The target is a bacterial protein annotated as "Twin-arginine translocation pathway signal".

Target sequence: MRTNETIRRFFLSRRKFLAASAQLALGLLLSSPLDALSTPTDPHMLSFVHTHTGEQLEITYIPGRYPQTAKSQLKTFLRDYRTGDTHVIDPALMEILSRIQRISGSNGVYEVISGYRSPSTNAYLQRRSPKVAKDSLHMQGMAIDIRLTDVRTKELRDIARQLRSGGVGYYAKSDFLHLDTGHFRCW

Starting nanobody, numbered sequentially like the target: EVQLVESGGGVVQPGGSLRLSCAASGSTVSFISPAWYRQAPGKQRELVALILSTGATISADSVKGRFTISRVNAKDTVYLQMNSLRPEDTALYYCYMRGRRGGGTELYWGQGTLVTVSS

Structure prediction before any mutation:
């Protein structure tokens, strides 16, 4: 029953999203009262916990805006937890995560496994696993490894692939999804 | 087959306490990230408290400092200690567990236990 309820909420959320998108396109032509229904001005709360540090972060995301406070908080939160090194985080990552959470209908929390990786951390991981890329986008602040507490990682993968907003890597055994802001590709 | 069974719900006066428990039965699954969710009438289900894979806990802002999630690893039992209860805490409380089974991940939900806070 609850699994079916989650699936129904997912489909209903997608239908509402598609309907709003259609009204937005029409509203742009007429400056009508329908603009109020199609205006994407509501803040979207993104909640995070880091699986290695236990740190928590809650940010308010508004499409098209990326306040310096959120940038600073994300830079610190997504630092290389092994070395403490920080890096600028690509703001497109938050757009991807916001869209995935809206489409999935999740009321959960993103568990972050990995954000920025310093070159030394990436080299260390590469020696331990052939799956770690030498030129990983994690080293550029353009990638994040996550799961969502109330959504199956396989469902997150399917949603992310539909967005075509960057790379999507699915790791079933470790139960996480890699997302990046590079060219669209899947593994 | 895995079943999650909640217990400990009931009626309590404002300011009172309750302890919810959740036991998994028939389990061959390694549980990670157990949580409690709640759903008040007419509202969406919301996260109340969660244990991360690291063992650290988080709680929703609305219950922070009042509710504590804990677990007993040897028995796959998860608890929610609810102190200083308020009428707005009235809801159906669900146990949730994320578990690894074989090469994949499964999500498990209990049936819910009702908590009513009223004078």

Every structure and every change in binding below is a computed prediction, not a measurement.

## Round 1: CDR3

Problem: Should R100->H + T105->H + L107->W be avoided in the starting binder, our first template?

Solution: Yes, predicted binding drops sharply. In the template, R100 hydrogen-bonds to the backbone of target A172 and K173, T105 hydrogen-bonds to target D175, and L107 rests against target V151 and R152. The variant has no reliable pose. Its rings may fit poorly here, but we can't single one out.

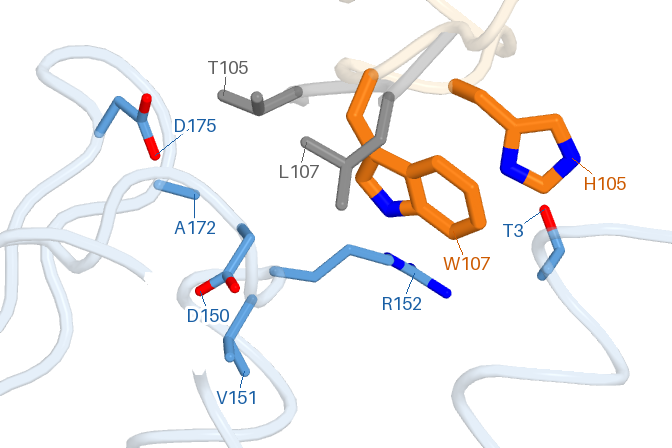
L107->W and T105->H overlaid on the template's pose near target V151, R152 and D175, with old side chains gray, new ones orange and target residues blue. Only one of the repeated predictions is pictured each time, with dashes for its possible hydrogen bonds; the discussion ignores those that don't recur across predictions.

## Round 2: Across the loops

Problem: Does S33->N + I58->L + L107->Y reduce the binder's affinity for the target?

Solution: Yes, predicted affinity falls a long way. The template's S33 hydrogen-bonds to target E111, and its I58 lies against target V49 and Q56. The variant can't be placed with confidence. An aromatic at binder position 107 is a suspect again, though either companion could be responsible.

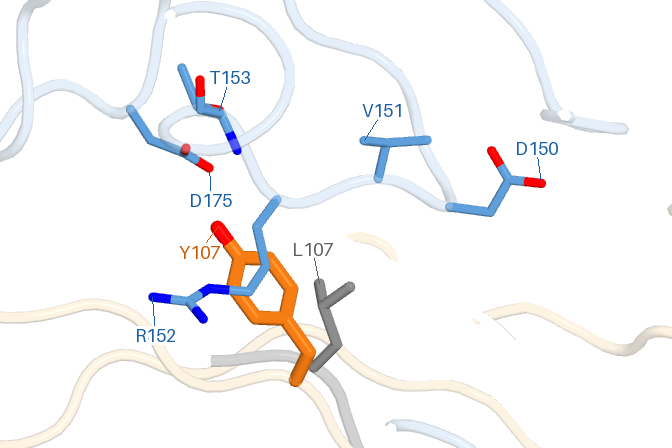
L107->Y overlaid on the template's pose near target D150, V151 and R152.

## Round 3: Position 50

Problem: Tighter or looser binding after L50->K?

Solution: Much looser, the prediction says. Binder L50, in CDR2, sits against target T149, and with lysine no dependable pose emerges. Burying a charge where leucine offered a nonpolar surface is probably costly.

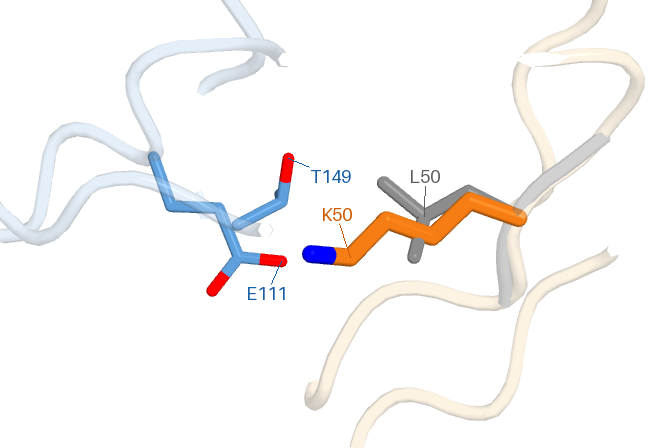
L50->K overlaid on the template's pose near target E111 and T149.

## Round 4: Position 32

Problem: Should I32->Q be avoided?

Solution: No, it boosts predicted binding and becomes the template. Either side chain at this CDR1 position only grazes target D175, so local contacts don't explain the gain. The pose shifts: binder Y37 gains a hydrogen bond to target D150, binder L50 and L52 reach target V109, and binder I58 leaves target V49.

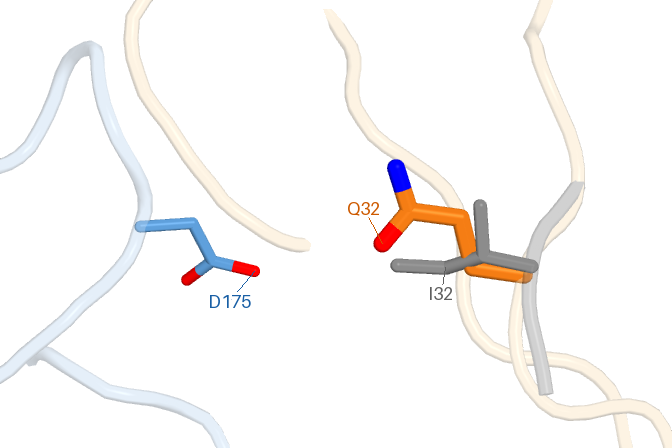
I32->Q beside target D175, with the old binder overlaid on the new pose.

## Round 5: Around the interface

Problem: Does S33->N + T54->Q + I58->V + L107->W reduce affinity?

Solution: Yes, by a wide margin in the prediction, and no trustworthy pose remains. The template's S33 hydrogen-bonds to target E111, T54 touches target T51, I58 skims target Q56 and V109, and L107 covers target V151 and R152. Both S33->N and an aromatic at 107 have appeared in earlier losses, so blame stays unassigned.

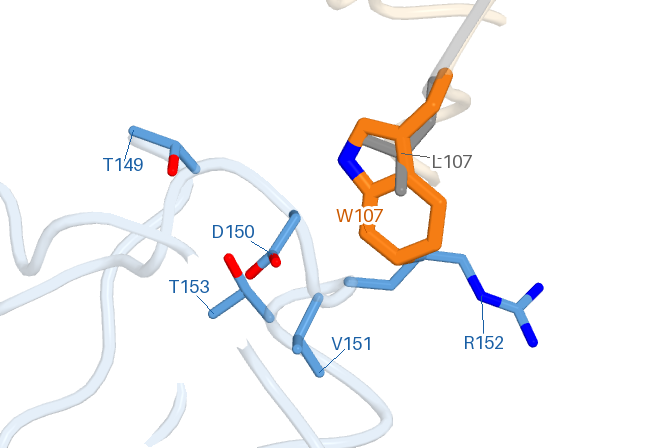
L107->W near target D150, V151 and R152.

## Round 6: CDR2 and CDR3

Problem: Tighter or looser after L52->F + S53->R + R100->H?

Solution: Far looser, as modelled, and the pose moves. Binder F52 keeps target V49 but trades Q56 and V109 for E111. Binder S53 hydrogen-bonded to target E111, whereas R53 finds no lasting partner despite its complementary charge. Binder H100 keeps the bond to target K173's backbone but loses the one to A172. Any of these could contribute.

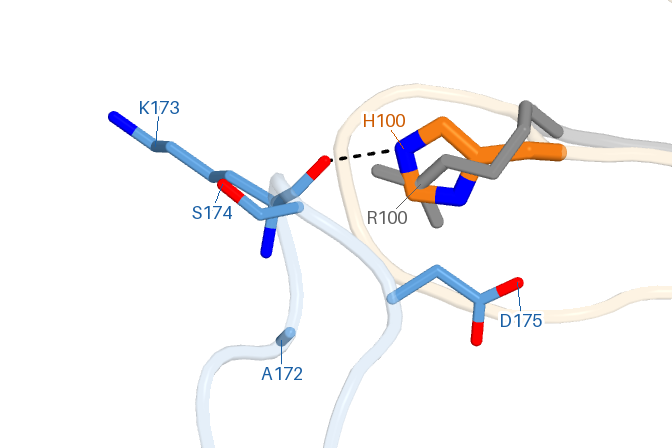
R100->H near target A172, K173 and D175.

## Round 7: Position 107

Problem: Should L107->F be avoided?

Solution: Yes, predicted binding drops steeply. This substitution alone takes the binder from a leucine nestled against target V151 and R152 to no reliable pose. The site seems to suit a branched aliphatic side chain better than a broad, rigid ring, which also fits the tryptophan and tyrosine variants.

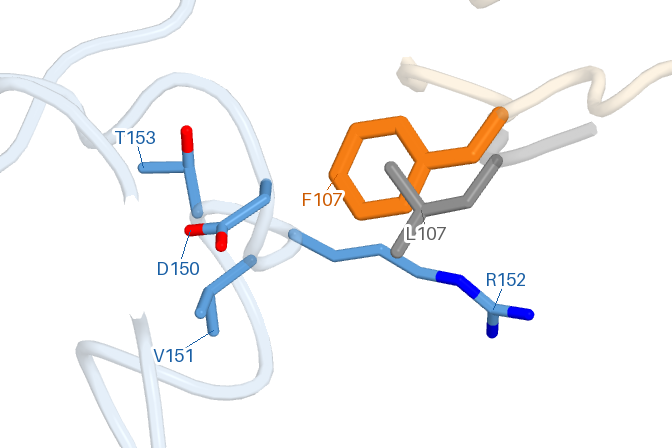
L107->F near target D150, V151, R152 and T153.

## Round 8: All three loops

Problem: Does V29->L + S33->T + I58->Y + G103->D reduce affinity?

Solution: No, it raises predicted affinity, and the whole set enters the template. Where binder I58 made only glancing contact, Y58 spreads over target S47, V49, Q56 and V109 and hydrogen-bonds to target E58. Binder T33 keeps the bond to target E111, D103 meets target K173, and position 29 still has no steady contact.

As the pose shifts, binder Y37 moves its hydrogen bond from target D150 to T149, and binder L47 replaces L50 against target V109. The tyrosine at 58 looks useful, but this round doesn't isolate it.

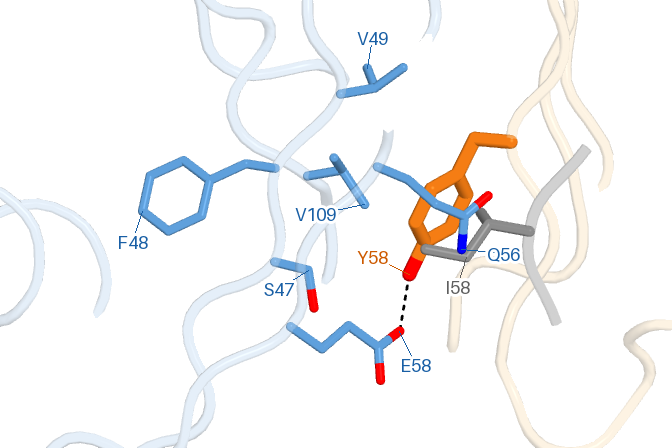
I58->Y among target S47, V49, Q56, E58 and V109.

## Round 9: CDR1 and CDR3

Problem: Tighter or looser after Q32->I + R100->T + E106->D?

Solution: Looser, by prediction. Binder I32 settles against target R147, but T100 gives up arginine's salt bridge to target D175 and its bonds to the A172 and K173 backbone. Binder position 106 only brushes target R152 either way. The lost arginine contacts are a plausible cause, though not an isolated one.

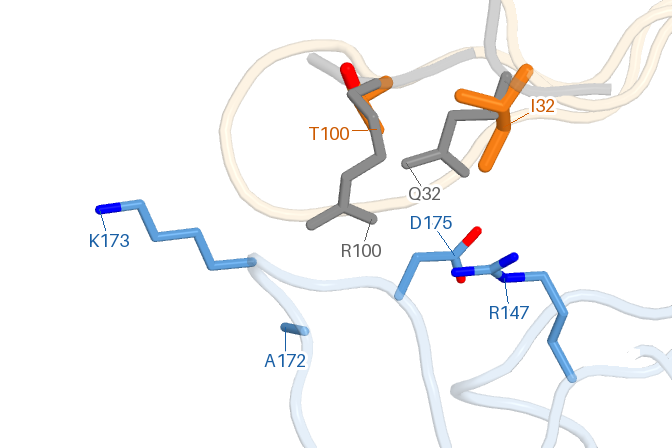
R100->T and Q32->I near target R147, A172, K173 and D175.

## Round 10: Position 58

Problem: Should Y58->I be avoided?

Solution: Yes, computed binding drops. Isoleucine still touches target Q56 and V109 but loses S47, V49 and the hydrogen bond to E58. The pose shifts, also costing binder Y37 and L47 contacts. This reversal shows that tyrosine matters here, probably because its ring covers the target's strands while its hydroxyl reaches the carboxylate.

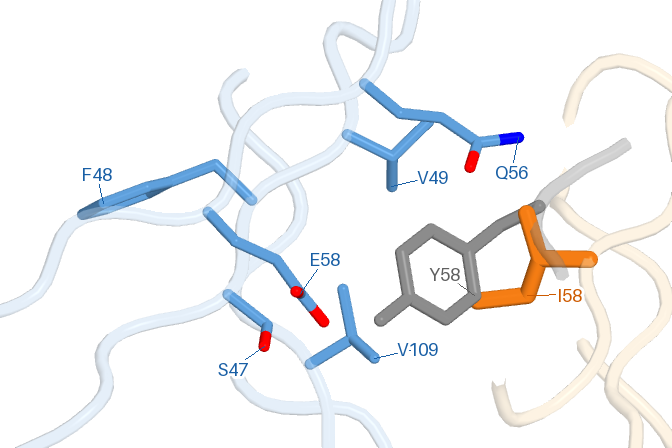
Y58->I near target S47, V49, Q56, E58 and V109.

## Round 11: Position 105

Problem: Does T105->N reduce affinity?

Solution: Yes, the modelled affinity is lower. Asparagine retains the hydrogen bond to target D175 but loses threonine's packing and backbone bond with target R152. Binder R100 also loses its salt bridge to target D175, and a new one between binder E106 and target R152 evidently doesn't compensate. Threonine's compact, branched shape may hold this loop in place.

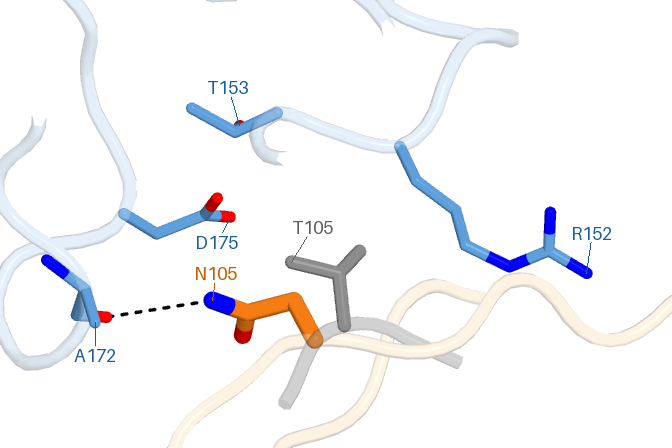
T105->N near target R152, T153 and D175.

## Round 12: Position 59

Problem: Tighter or looser after S59->N?

Solution: Neither, really: predicted binding is about level, and the template keeps serine. This CDR2 residue hydrogen-bonds to target Q56 through its backbone, which either amino acid can supply. Polar contacts gained elsewhere, including binder Y58 to target S47, bring no clear benefit.

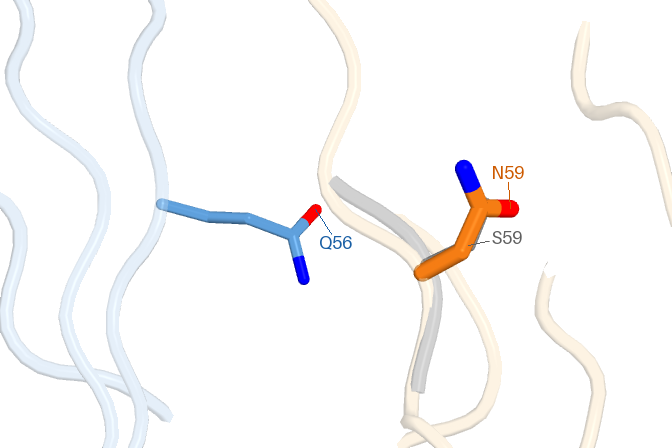
S59->N beside target Q56.

## Round 13: Positions 32, 34 and 100

Problem: Should Q32->I + P34->Q + R100->T be avoided?

Solution: No, predicted binding improves, and this becomes the template. Binder I32 leans on target R147 and D175, while T100 touches D175 without arginine's polar bonds. Binder Y37 adds contacts with target N107 and D150, and binder T54 bonds to target T51's backbone.

Binder position 34 has no steady contact before or after, though removing proline might let CDR1 settle differently. Compared with round 9, this variant both adds P34->Q and omits E106->D, so neither difference earns sole credit. R100 is apparently dispensable in this setting.

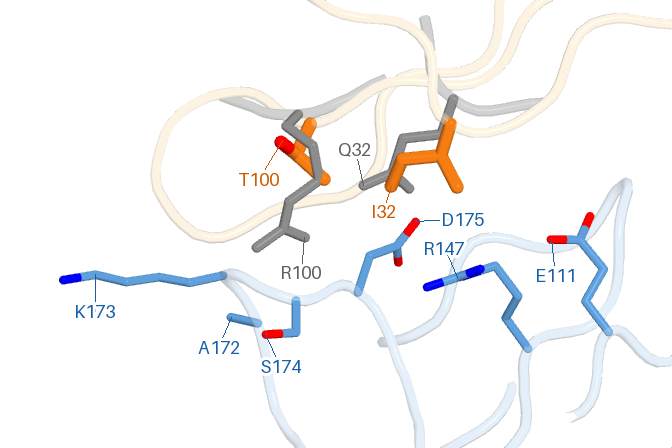
R100->T and Q32->I near target R147, K173 and D175.

## Round 14: Along CDR3

Problem: Does Y96->K + R98->H + T100->Y + Y108->L reduce affinity?

Solution: Yes, the predicted loss is large, with no credible pose. The template's R98 forms a salt bridge with target D175 and hydrogen-bonds to target T153 and the backbone of L148, T149 and V151. Histidine is probably too short for that network. But binder Y96's hold on target T149 and D150 goes too, as does T100's on D175, so the cause is unresolved. Binder Y108 had no steady contact.

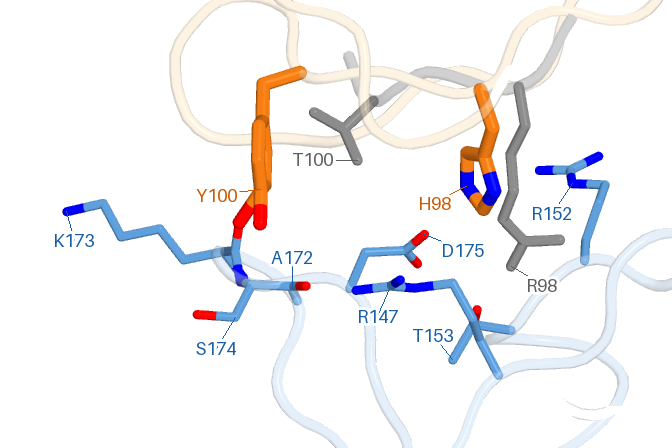
R98->H and T100->Y near target R147, T153 and D175.

## Round 15: Position 52

Problem: Tighter or looser after L52->Y?

Solution: Much looser in the prediction. Tyrosine touches the same target residues as leucine: V49, T51 and E111. Elsewhere, binder L50 gains target T149, but binder T33 loses packing on target E111 and Y37 loses contacts with target N107 and D150. The ring may wedge the surfaces apart, consistent with the phenylalanine variant in round 6.

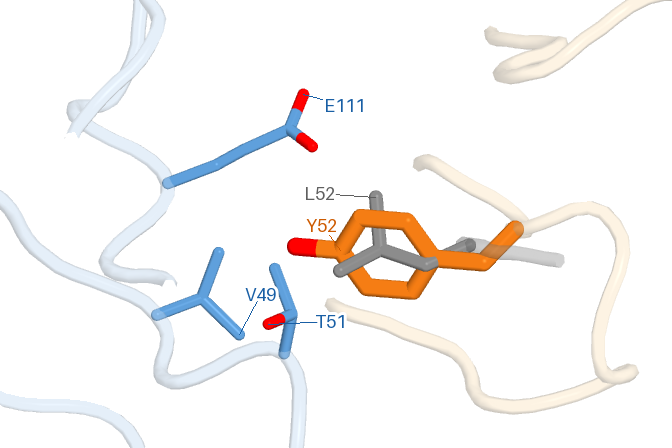
L52->Y near target V49, T51 and E111.

## What the target wants

The best design comes from round 13 and is predicted to bind far better than the start, with a confidently modelled interface. It carries V29->L + S33->T + P34->Q + I58->Y + R100->T + G103->D, with isoleucine restored at 32.

Final sequence: EVQLVESGGGVVQPGGSLRLSCAASGSTLSFITQAWYRQAPGKQRELVALILSTGATYSADSVKGRFTISRVNAKDTVYLQMNSLRPEDTALYYCYMRGTRGDGTELYWGQGTLVTVSS

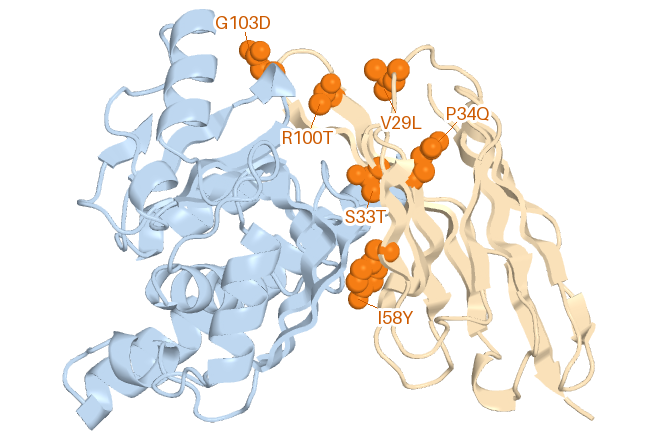
The final complex, with the target pale blue, the binder pale orange and side chains that differ from the start as orange spheres.

On the target's strands, the predictions favor tyrosine at binder position 58, covering target V49 and Q56 and bonding to E58, with leucine at binder 52 alongside. A small hydroxyl side chain at binder 33 meets target E111 in every template.

Around target T149 to T153 and D175, they favor the binder's compact T105 and aliphatic L107. Binder Y37, Y96 and R98 supply hydrogen bonds there and look worth keeping, though none was changed alone. Binder position 59 accepts serine or asparagine, and the preferences at 32 and 100 seem to depend on context.

The predictions argue against aromatic rings at binder 52 and 107, lysine at 50, asparagine at 105 and a return to isoleucine at 58.